Student: An arginine sits amid the glutamates and hydrophobic side chains of this site on our target, bacteriophage lambda NinG. What suits such a surface?

The target sequence is: MTQRAVNDICRETELAEGLGCISCGTKTAFAWHAGHYRTTAAAGHLRFTRFNIHLQCDVCNVYKSGNIEAYRTALVERYGEAAVLALENNNTPHRWTVEELKEIRLAALADLRALKKLEAA

The starting minibinder, 80 residues long, is: SKLTKEEKEALLFVRKGLVHLRVFGRLGPENPPVKDYVRKRILSVLSEEQQEKVAPILLAFDAEDDPEDVFKEIKKAIGL

In silico complex, binder last:
Amino acid sequence: MTQRAVNDICRETELAEGLGCISCGTKTAFAWHAGHYRTTAAAGHLRFTRFNIHLQCDVCNVYKSGNIEAYRTALVERYGEAAVLALENNNTPHRWTVEELKEIRLAALADLRALKKLEAA
Amino acid sequence: SKLTKEEKEALLFVRKGLVHLRVFGRLGPENPPVKDYVRKRILSVLSEEQQEKVAPILLAFDAEDDPEDVFKEIKKAIGL
């Protein structure tokens, strides 16, 4: 599915950079998740936006319900408040077509394959 | 070949970073400070002299470019 491919490339690129959980900073976790800053339920138009998705440990994503306050603090520290405000204020609605989903999925899978090939080398 | 282990590791980080930079260009609306952050991460494994040569290449990179073609350009620019 398209969301899984997008989540995978978002998670894997941050792991490849040596980043930790966006919310708590840990570099060791039982499971690594692609945590959405604005949830798919609240912001379906952002569900494939790379900047809305960051590496999270299972504790922050599941047990702390995304740990959004710490998430925001880290995004502001890393990228600046203007970038985060732009994400928070992006409420342009968008309904995803089957064609768009396929294009997004294929692009995400291609990027994931490229990254995995580099890691195997 | 002639590259040191450290140079090979830095070049691999650059290659992975180009993929990451393309992902930001293809998934979602433009957000210049976010792309600036990723470019800075890529440059961080290079010397100051290399950064001066590579930074314009990263600025010109967009989602339509093949990361491997851009990587070849980067290697040529820094003499590796």

Tutor: Every structure and outcome here is a computed prediction, with no experiment behind it. We compare each variant with the template, meaning the best design so far. Substitutions are always in the binder.

Student: What comes of lysine in place of both Arg15 and Arg26, with aspartate in place of Glu68?

Tutor: The variant is inferior by the score. Lys15 still touches target Leu118, but position 26, at the end of the first helix, loses target Ala107 and its salt bridge to Asp111. Lysine's shorter reach may matter, though the substitutions are not separated.

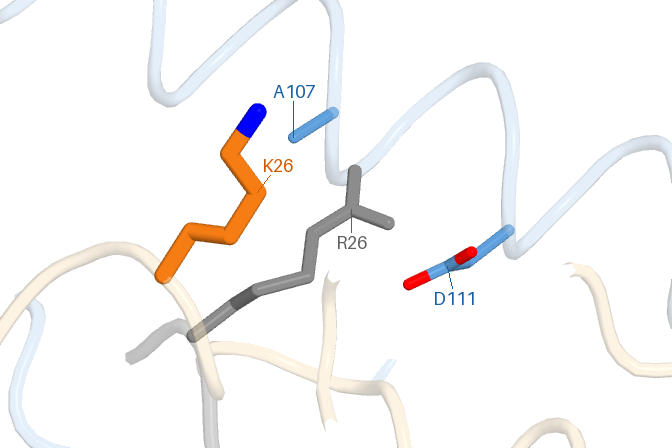
Lysine in place of Arg26 near target Ala107 and Asp111, with the old side chain gray, the new one orange and target residues blue. The close-ups each come from a single predicted structure, whose polar contacts are dashed; some don't hold up in repeat predictions, and the text doesn't count them.

Student: And leucine in place of Phe13, with tyrosine in place of Arg15?

Tutor: The modelled interaction gets much weaker. In the first helix, Phe13 rests against target Glu17, whereas the smaller leucine only grazes target Ala16. Tyr15 stays against target Leu118, so lost packing at 13 or lost charge at 15 could be responsible.

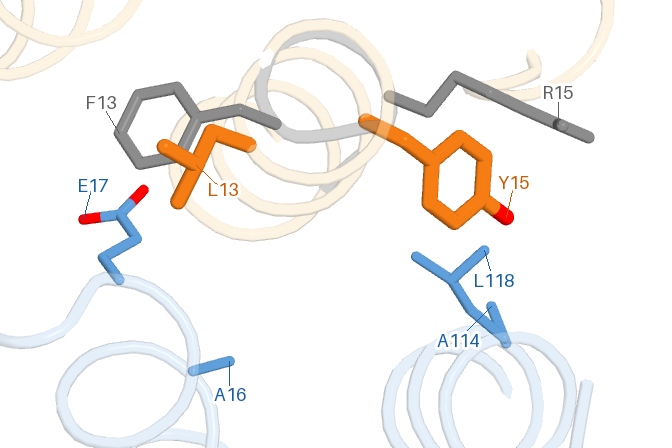
Tyrosine in place of Arg15 and leucine in place of Phe13, with target Ala16, Glu17 and Leu118.

Student: How about tyrosine in place of Leu27 and arginine in place of Tyr37?

Tutor: The calculation disfavors them. In the loop, Tyr27 adds hydrogen bonds to target Ala107, Ala108 and Asp111. In the second helix, however, Arg37 trades packing against target Arg78 for a hydrogen bond to its backbone, and binder Val19, His20 and Pro33 each lose packing. Those losses may outweigh the new bonds.

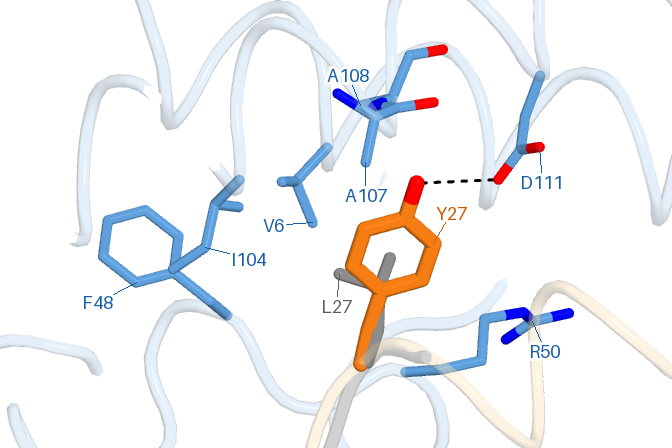
Tyrosine in place of Leu27, with target Arg50, Ile104, Ala107, Ala108 and Asp111.

Student: What about tyrosine in place of Phe24 and lysine in place of Leu27?

Tutor: This pair is expected to reduce affinity sharply. Both original residues lie against target Arg50, and the variant has no reliable bound arrangement. A lysine beside that arginine could be repelled, but this is only an inference.

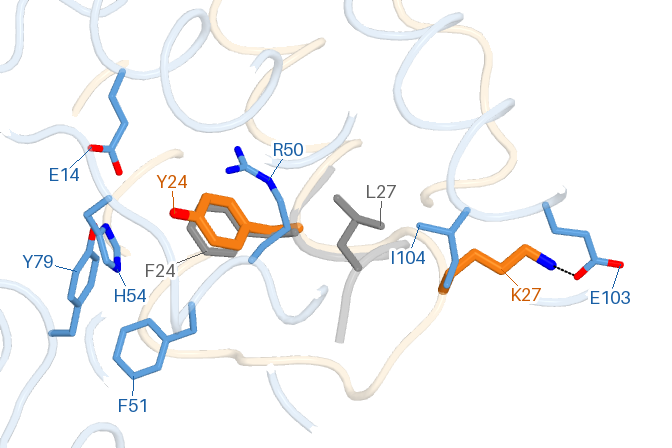
Tyrosine in place of Phe24 and lysine in place of Leu27, with target Arg50, Phe51 and Ile104.

Student: Suppose we put lysine in place of both Leu12 and Arg41, and arginine in place of Tyr37?

Tutor: That variant is far inferior by the score, and its placement is uncertain. In the template, Leu12 meets target Leu118, Tyr37 covers target Arg78 and Tyr79, and Arg41 forms a salt bridge with target Glu17. Charging two packing positions is a plausible cost.

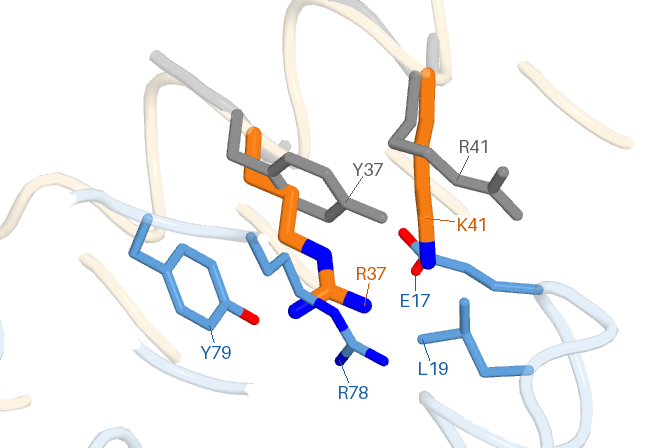
Arginine in place of Tyr37 and lysine in place of Arg41, overlaid on the template's pose beside target Glu17, Arg78 and Tyr79.

Student: What does tyrosine in place of Arg15 do alongside lysine in place of Arg22?

Tutor: The combination is strongly disfavored by the calculation. Tyr15 gains a hydrogen bond to the backbone of target Ala114, but Lys22 hardly reaches target Asp111, where arginine makes a salt bridge. Arginine's broad guanidinium group probably suits that carboxylate better, although the tyrosine may share the blame.

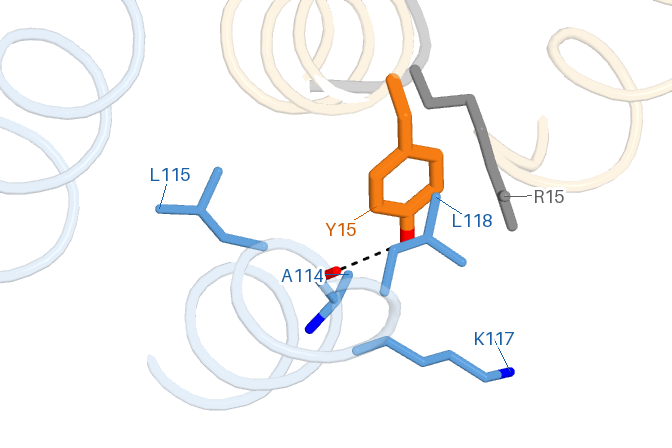
Tyrosine in place of Arg15, with target Ala114 and Leu118.

Student: And glycine in place of Leu27, with methionine in place of Glu68?

Tutor: Predicted affinity falls steeply. Leu27 packs against target Arg50 and pairs with it through a backbone hydrogen bond. Glycine keeps neither contact, perhaps because it loosens the loop, and binder His20 also loses its bond to that arginine. Met68 makes no lasting contact.

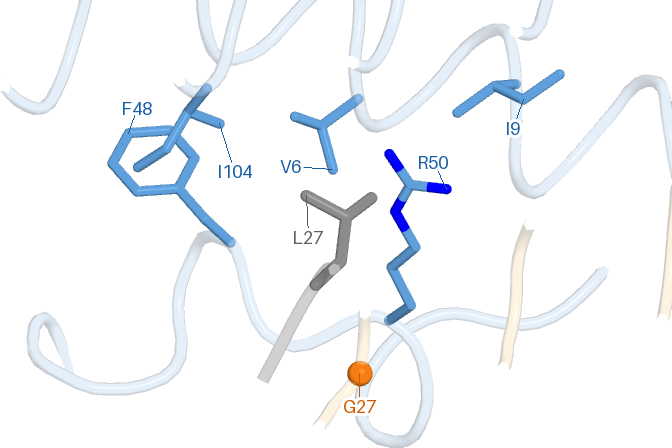
Glycine in place of Leu27, with target Phe48, Arg50 and Ile104.

Student: What follows from lysine in place of Val19 and valine in place of Pro29?

Tutor: The modelled interaction becomes far weaker, with no dependable pose. In the template, Val19 in the first helix touches target Asp111 and Pro29 in the loop touches target Thr49. Burying a charge or relaxing the loop could each hurt.

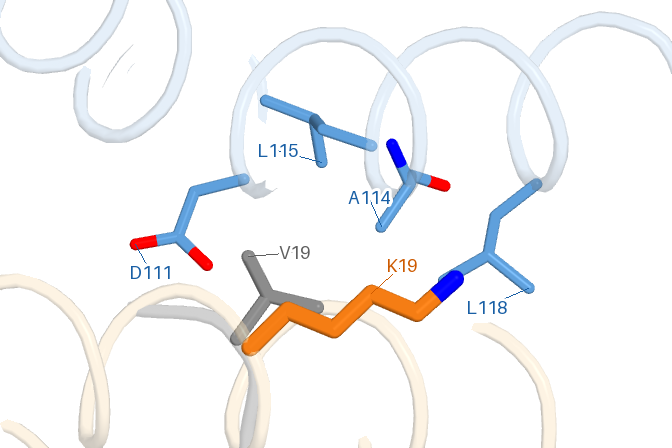
Lysine in place of Val19, overlaid on the template's pose beside target Asp111, Ala114 and Leu115.

Student: How about isoleucine in place of Val19 and serine in place of Gly28?

Tutor: This variant is superior by the score and becomes the template. Ile19 keeps target Asp111 and extends to Ala114 and Leu115, suggesting that its extra carbon fills a nonpolar gap. Where glycine only brushes the target, Ser28 hydrogen bonds to the backbone of target Arg50 and Phe51. Either substitution could supply the gain.

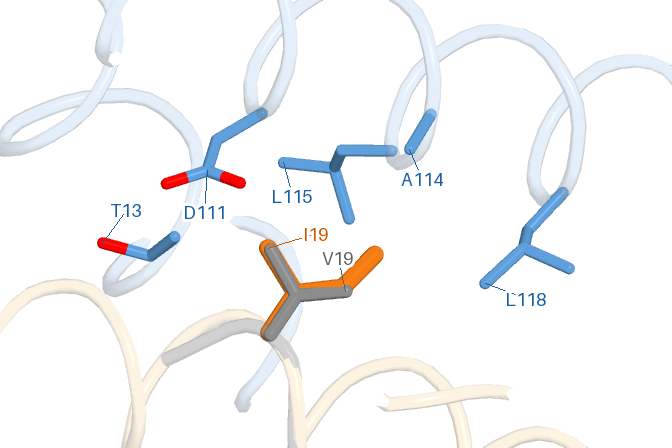
Isoleucine in place of Val19, with target Asp111, Ala114 and Leu115.

Student: What about glycine in place of Ser28, glutamine in place of Val34 and phenylalanine in place of Tyr37?

Tutor: Together they are expected to enhance affinity, and all three are carried forward. Gly28 exchanges serine's bonds for a backbone hydrogen bond to target Thr49, while Gln34 keeps valine's partners, target Phe51 and Tyr79. Phe37 adds target Leu19 to Arg78 and Tyr79, so a ring without a hydroxyl may suit this patch.

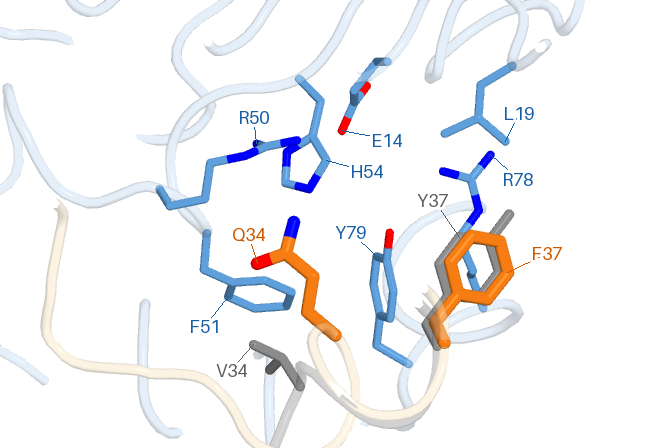
Glutamine in place of Val34 and phenylalanine in place of Tyr37, with target Leu19, Phe51, Arg78 and Tyr79.

Student: And proline in place of Leu27, glutamate in place of Pro33 and glutamine in place of Phe37?

Tutor: The calculation heavily disfavors this set. Proline has no amide hydrogen to donate, which may explain why the backbone bond to target Arg50 disappears. Binder Gly28 also lets go of target Thr49. Glu33 shifts from target Tyr79 to Ala83, and Gln37 retains only target Tyr79.

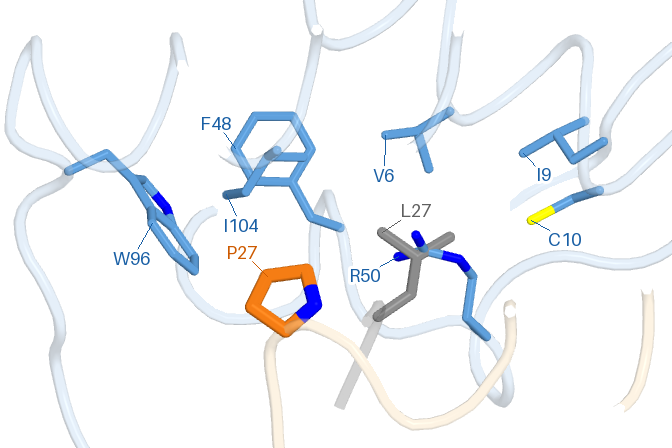
Proline in place of Leu27, with target Phe48, Arg50 and Ile104.

Student: What happens with isoleucine in place of Phe24 and arginine in place of Asp62?

Tutor: The modelled interaction gets stronger, making this the new template. The contacts do not explain why: Ile24 only skims target Arg50, against which phenylalanine packs, and loop position 62 has no stable target contact before or after.

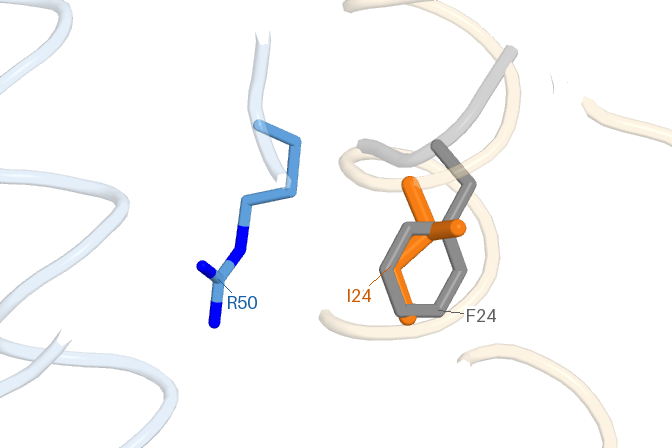
Isoleucine in place of Phe24, with target Arg50.

Student: Suppose we put lysine in place of Ile19 and asparagine in place of His20?

Tutor: A large reduction in affinity is expected. Lys19 leaves target Asp111 and lies along nonpolar Ala114, Leu115 and Leu118, probably a poor setting for a charge. Asn20 preserves histidine's hydrogen bond to target Glu17 but loses the one to Arg50.

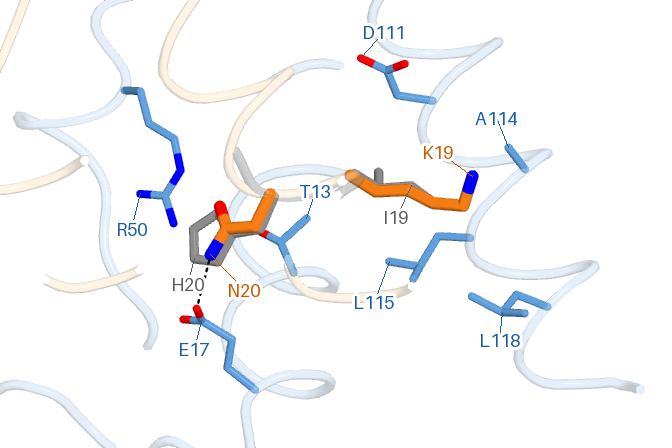
Asparagine in place of His20 and lysine in place of Ile19, with target Glu17, Arg50, Asp111 and Leu115.

Student: How do methionine in place of Val23 and leucine in place of Arg41 fare?

Tutor: They are far inferior by the score, and no trustworthy complex emerges. In the template, Val23 nestles among target Ile9, Arg50 and Asp111, where methionine may be too long. Leucine's side chain also cannot reproduce the hydrogen bond from Arg41 to the backbone of target Glu17.

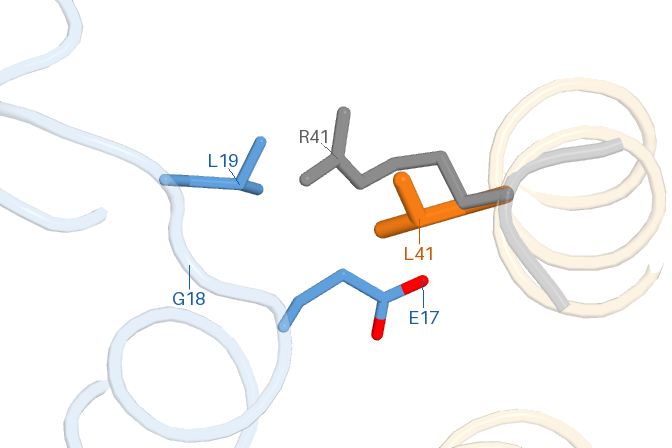
Leucine in place of Arg41, overlaid on the template's pose beside target Glu17, Gly18 and Leu19.

Student: What about phenylalanine in place of both Lys16 and His20, with leucine in place of Val23?

Tutor: The modelled interaction weakens. Both rings touch more of the target, but Phe20 cannot make histidine's hydrogen bonds to target Glu17 and Arg50. Leu23 gains target Thr13 while losing Arg50 and Asp111. Broader packing apparently does not repay these losses.

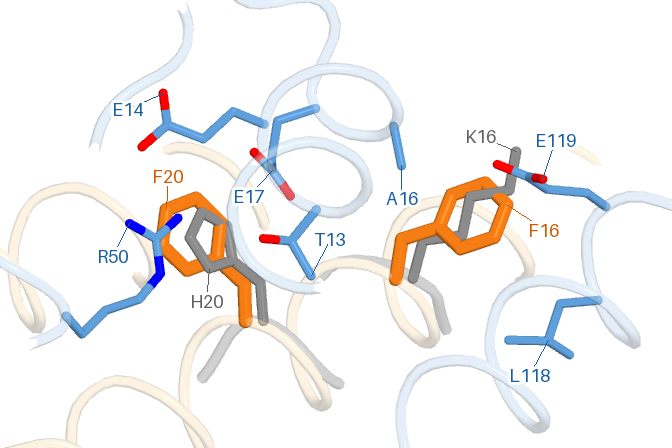
Phenylalanine in place of both His20 and Lys16, with target Thr13, Glu17, Arg50 and Leu118.

Student: And histidine in place of Lys16, with tyrosine in place of Ile19?

Tutor: That pair is disfavored by the calculation. His16 adds target Leu118 to lysine's contacts, but gives up most of the positive charge. Tyr19 also reaches that leucine while losing target Asp111 and Leu115, so the ring may be too bulky for the space isoleucine fills.

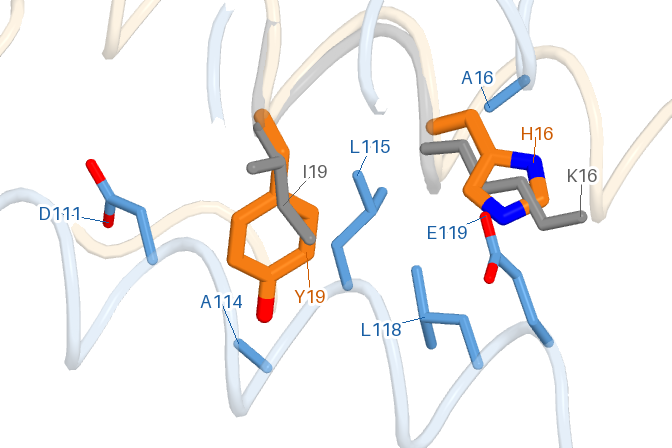
Histidine in place of Lys16 and tyrosine in place of Ile19, with target Ala16, Asp111, Leu115 and Leu118.

Student: What comes of asparagine in place of Val23 and glutamine in place of Leu27?

Tutor: The variant is about level by the score, so the template stays. Asn23 keeps target Ile9 and hydrogen bonds to Arg50, while Gln27 preserves the backbone pairing with that arginine. Binder His20 and Gly28 lose their bonds to target Arg50 and Thr49, respectively, which may cancel the gain.

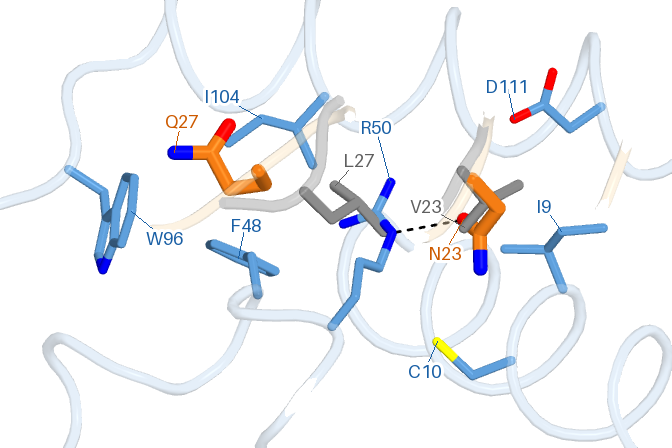
Glutamine in place of Leu27 and asparagine in place of Val23, with target Ile9, Phe48, Arg50 and Ile104.

Student: How about glutamate in place of Pro33, tryptophan in place of Phe37 and lysine in place of Glu64?

Tutor: Predicted affinity is essentially unchanged, and none is carried forward. Trp37 covers target Leu19, Arg78 and Tyr79 as phenylalanine does, suggesting room for a larger ring. Glu33 keeps target Tyr79 and adds Ala83, while Lys64 makes no persistent contact.

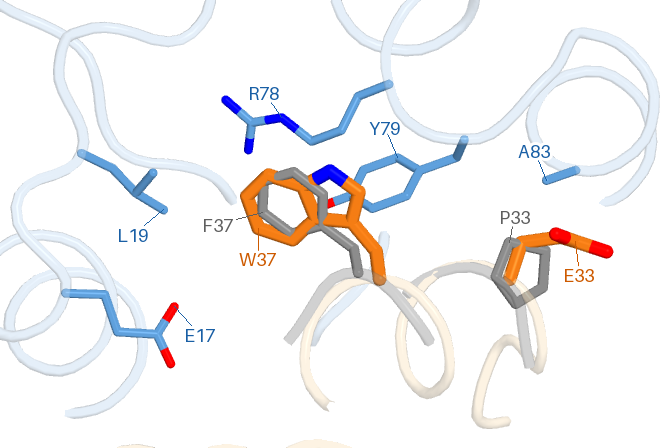
Tryptophan in place of Phe37 and glutamate in place of Pro33, with target Leu19, Arg78, Tyr79 and Ala83.

Student: Which design ranks highest overall?

Tutor: The one that differs from the start by Ile19, Ile24, Gln34, Phe37 and Arg62. It is far superior to the start by the score, and its interface is predicted with confidence.

Its sequence is: SKLTKEEKEALLFVRKGLIHLRVIGRLGPENPPQKDFVRKRILSVLSEEQQEKVAPILLAFRAEDDPEDVFKEIKKAIGL

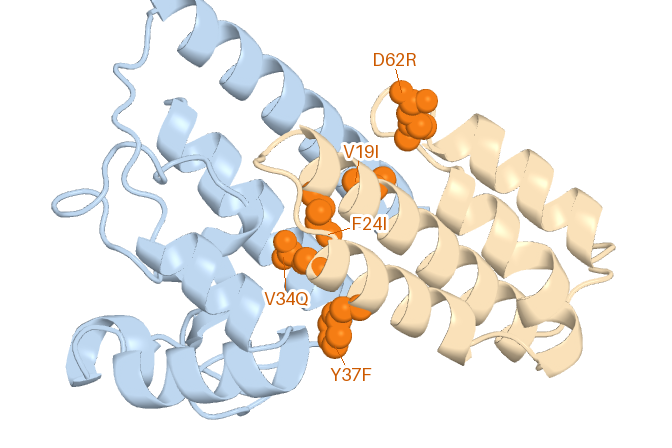
The whole final complex, with the target pale blue, the binder pale orange and side chains that differ from the start as orange spheres.

Student: So what does NinG want from a binder?

Tutor: The substitutions come in groups, so individual preferences are inferences. Along the binder's first helix, the predictions favor isoleucine at 19 against target Ala114 and Leu115, histidine at 20 bridging target Glu17 and Arg50, and arginine at 22 paired with target Asp111. Position 23 seems to suit a compact side chain, and 24 need not be aromatic.

In the loop, they favor a residue at 27 that keeps the backbone bond to target Arg50, such as leucine or glutamine, though that bond alone is no guarantee. In the second helix, they favor phenylalanine or tryptophan at 37 over target Leu19, Arg78 and Tyr79, and arginine at 41 beside target Glu17.

The predictions lean against variants with lysine or tyrosine at 19, with glycine, proline, lysine or tyrosine at 27, or with the interface arginines replaced. Above all, they favor keeping the hydrogen bonds around target Arg50 and Glu17 over simply touching more surface.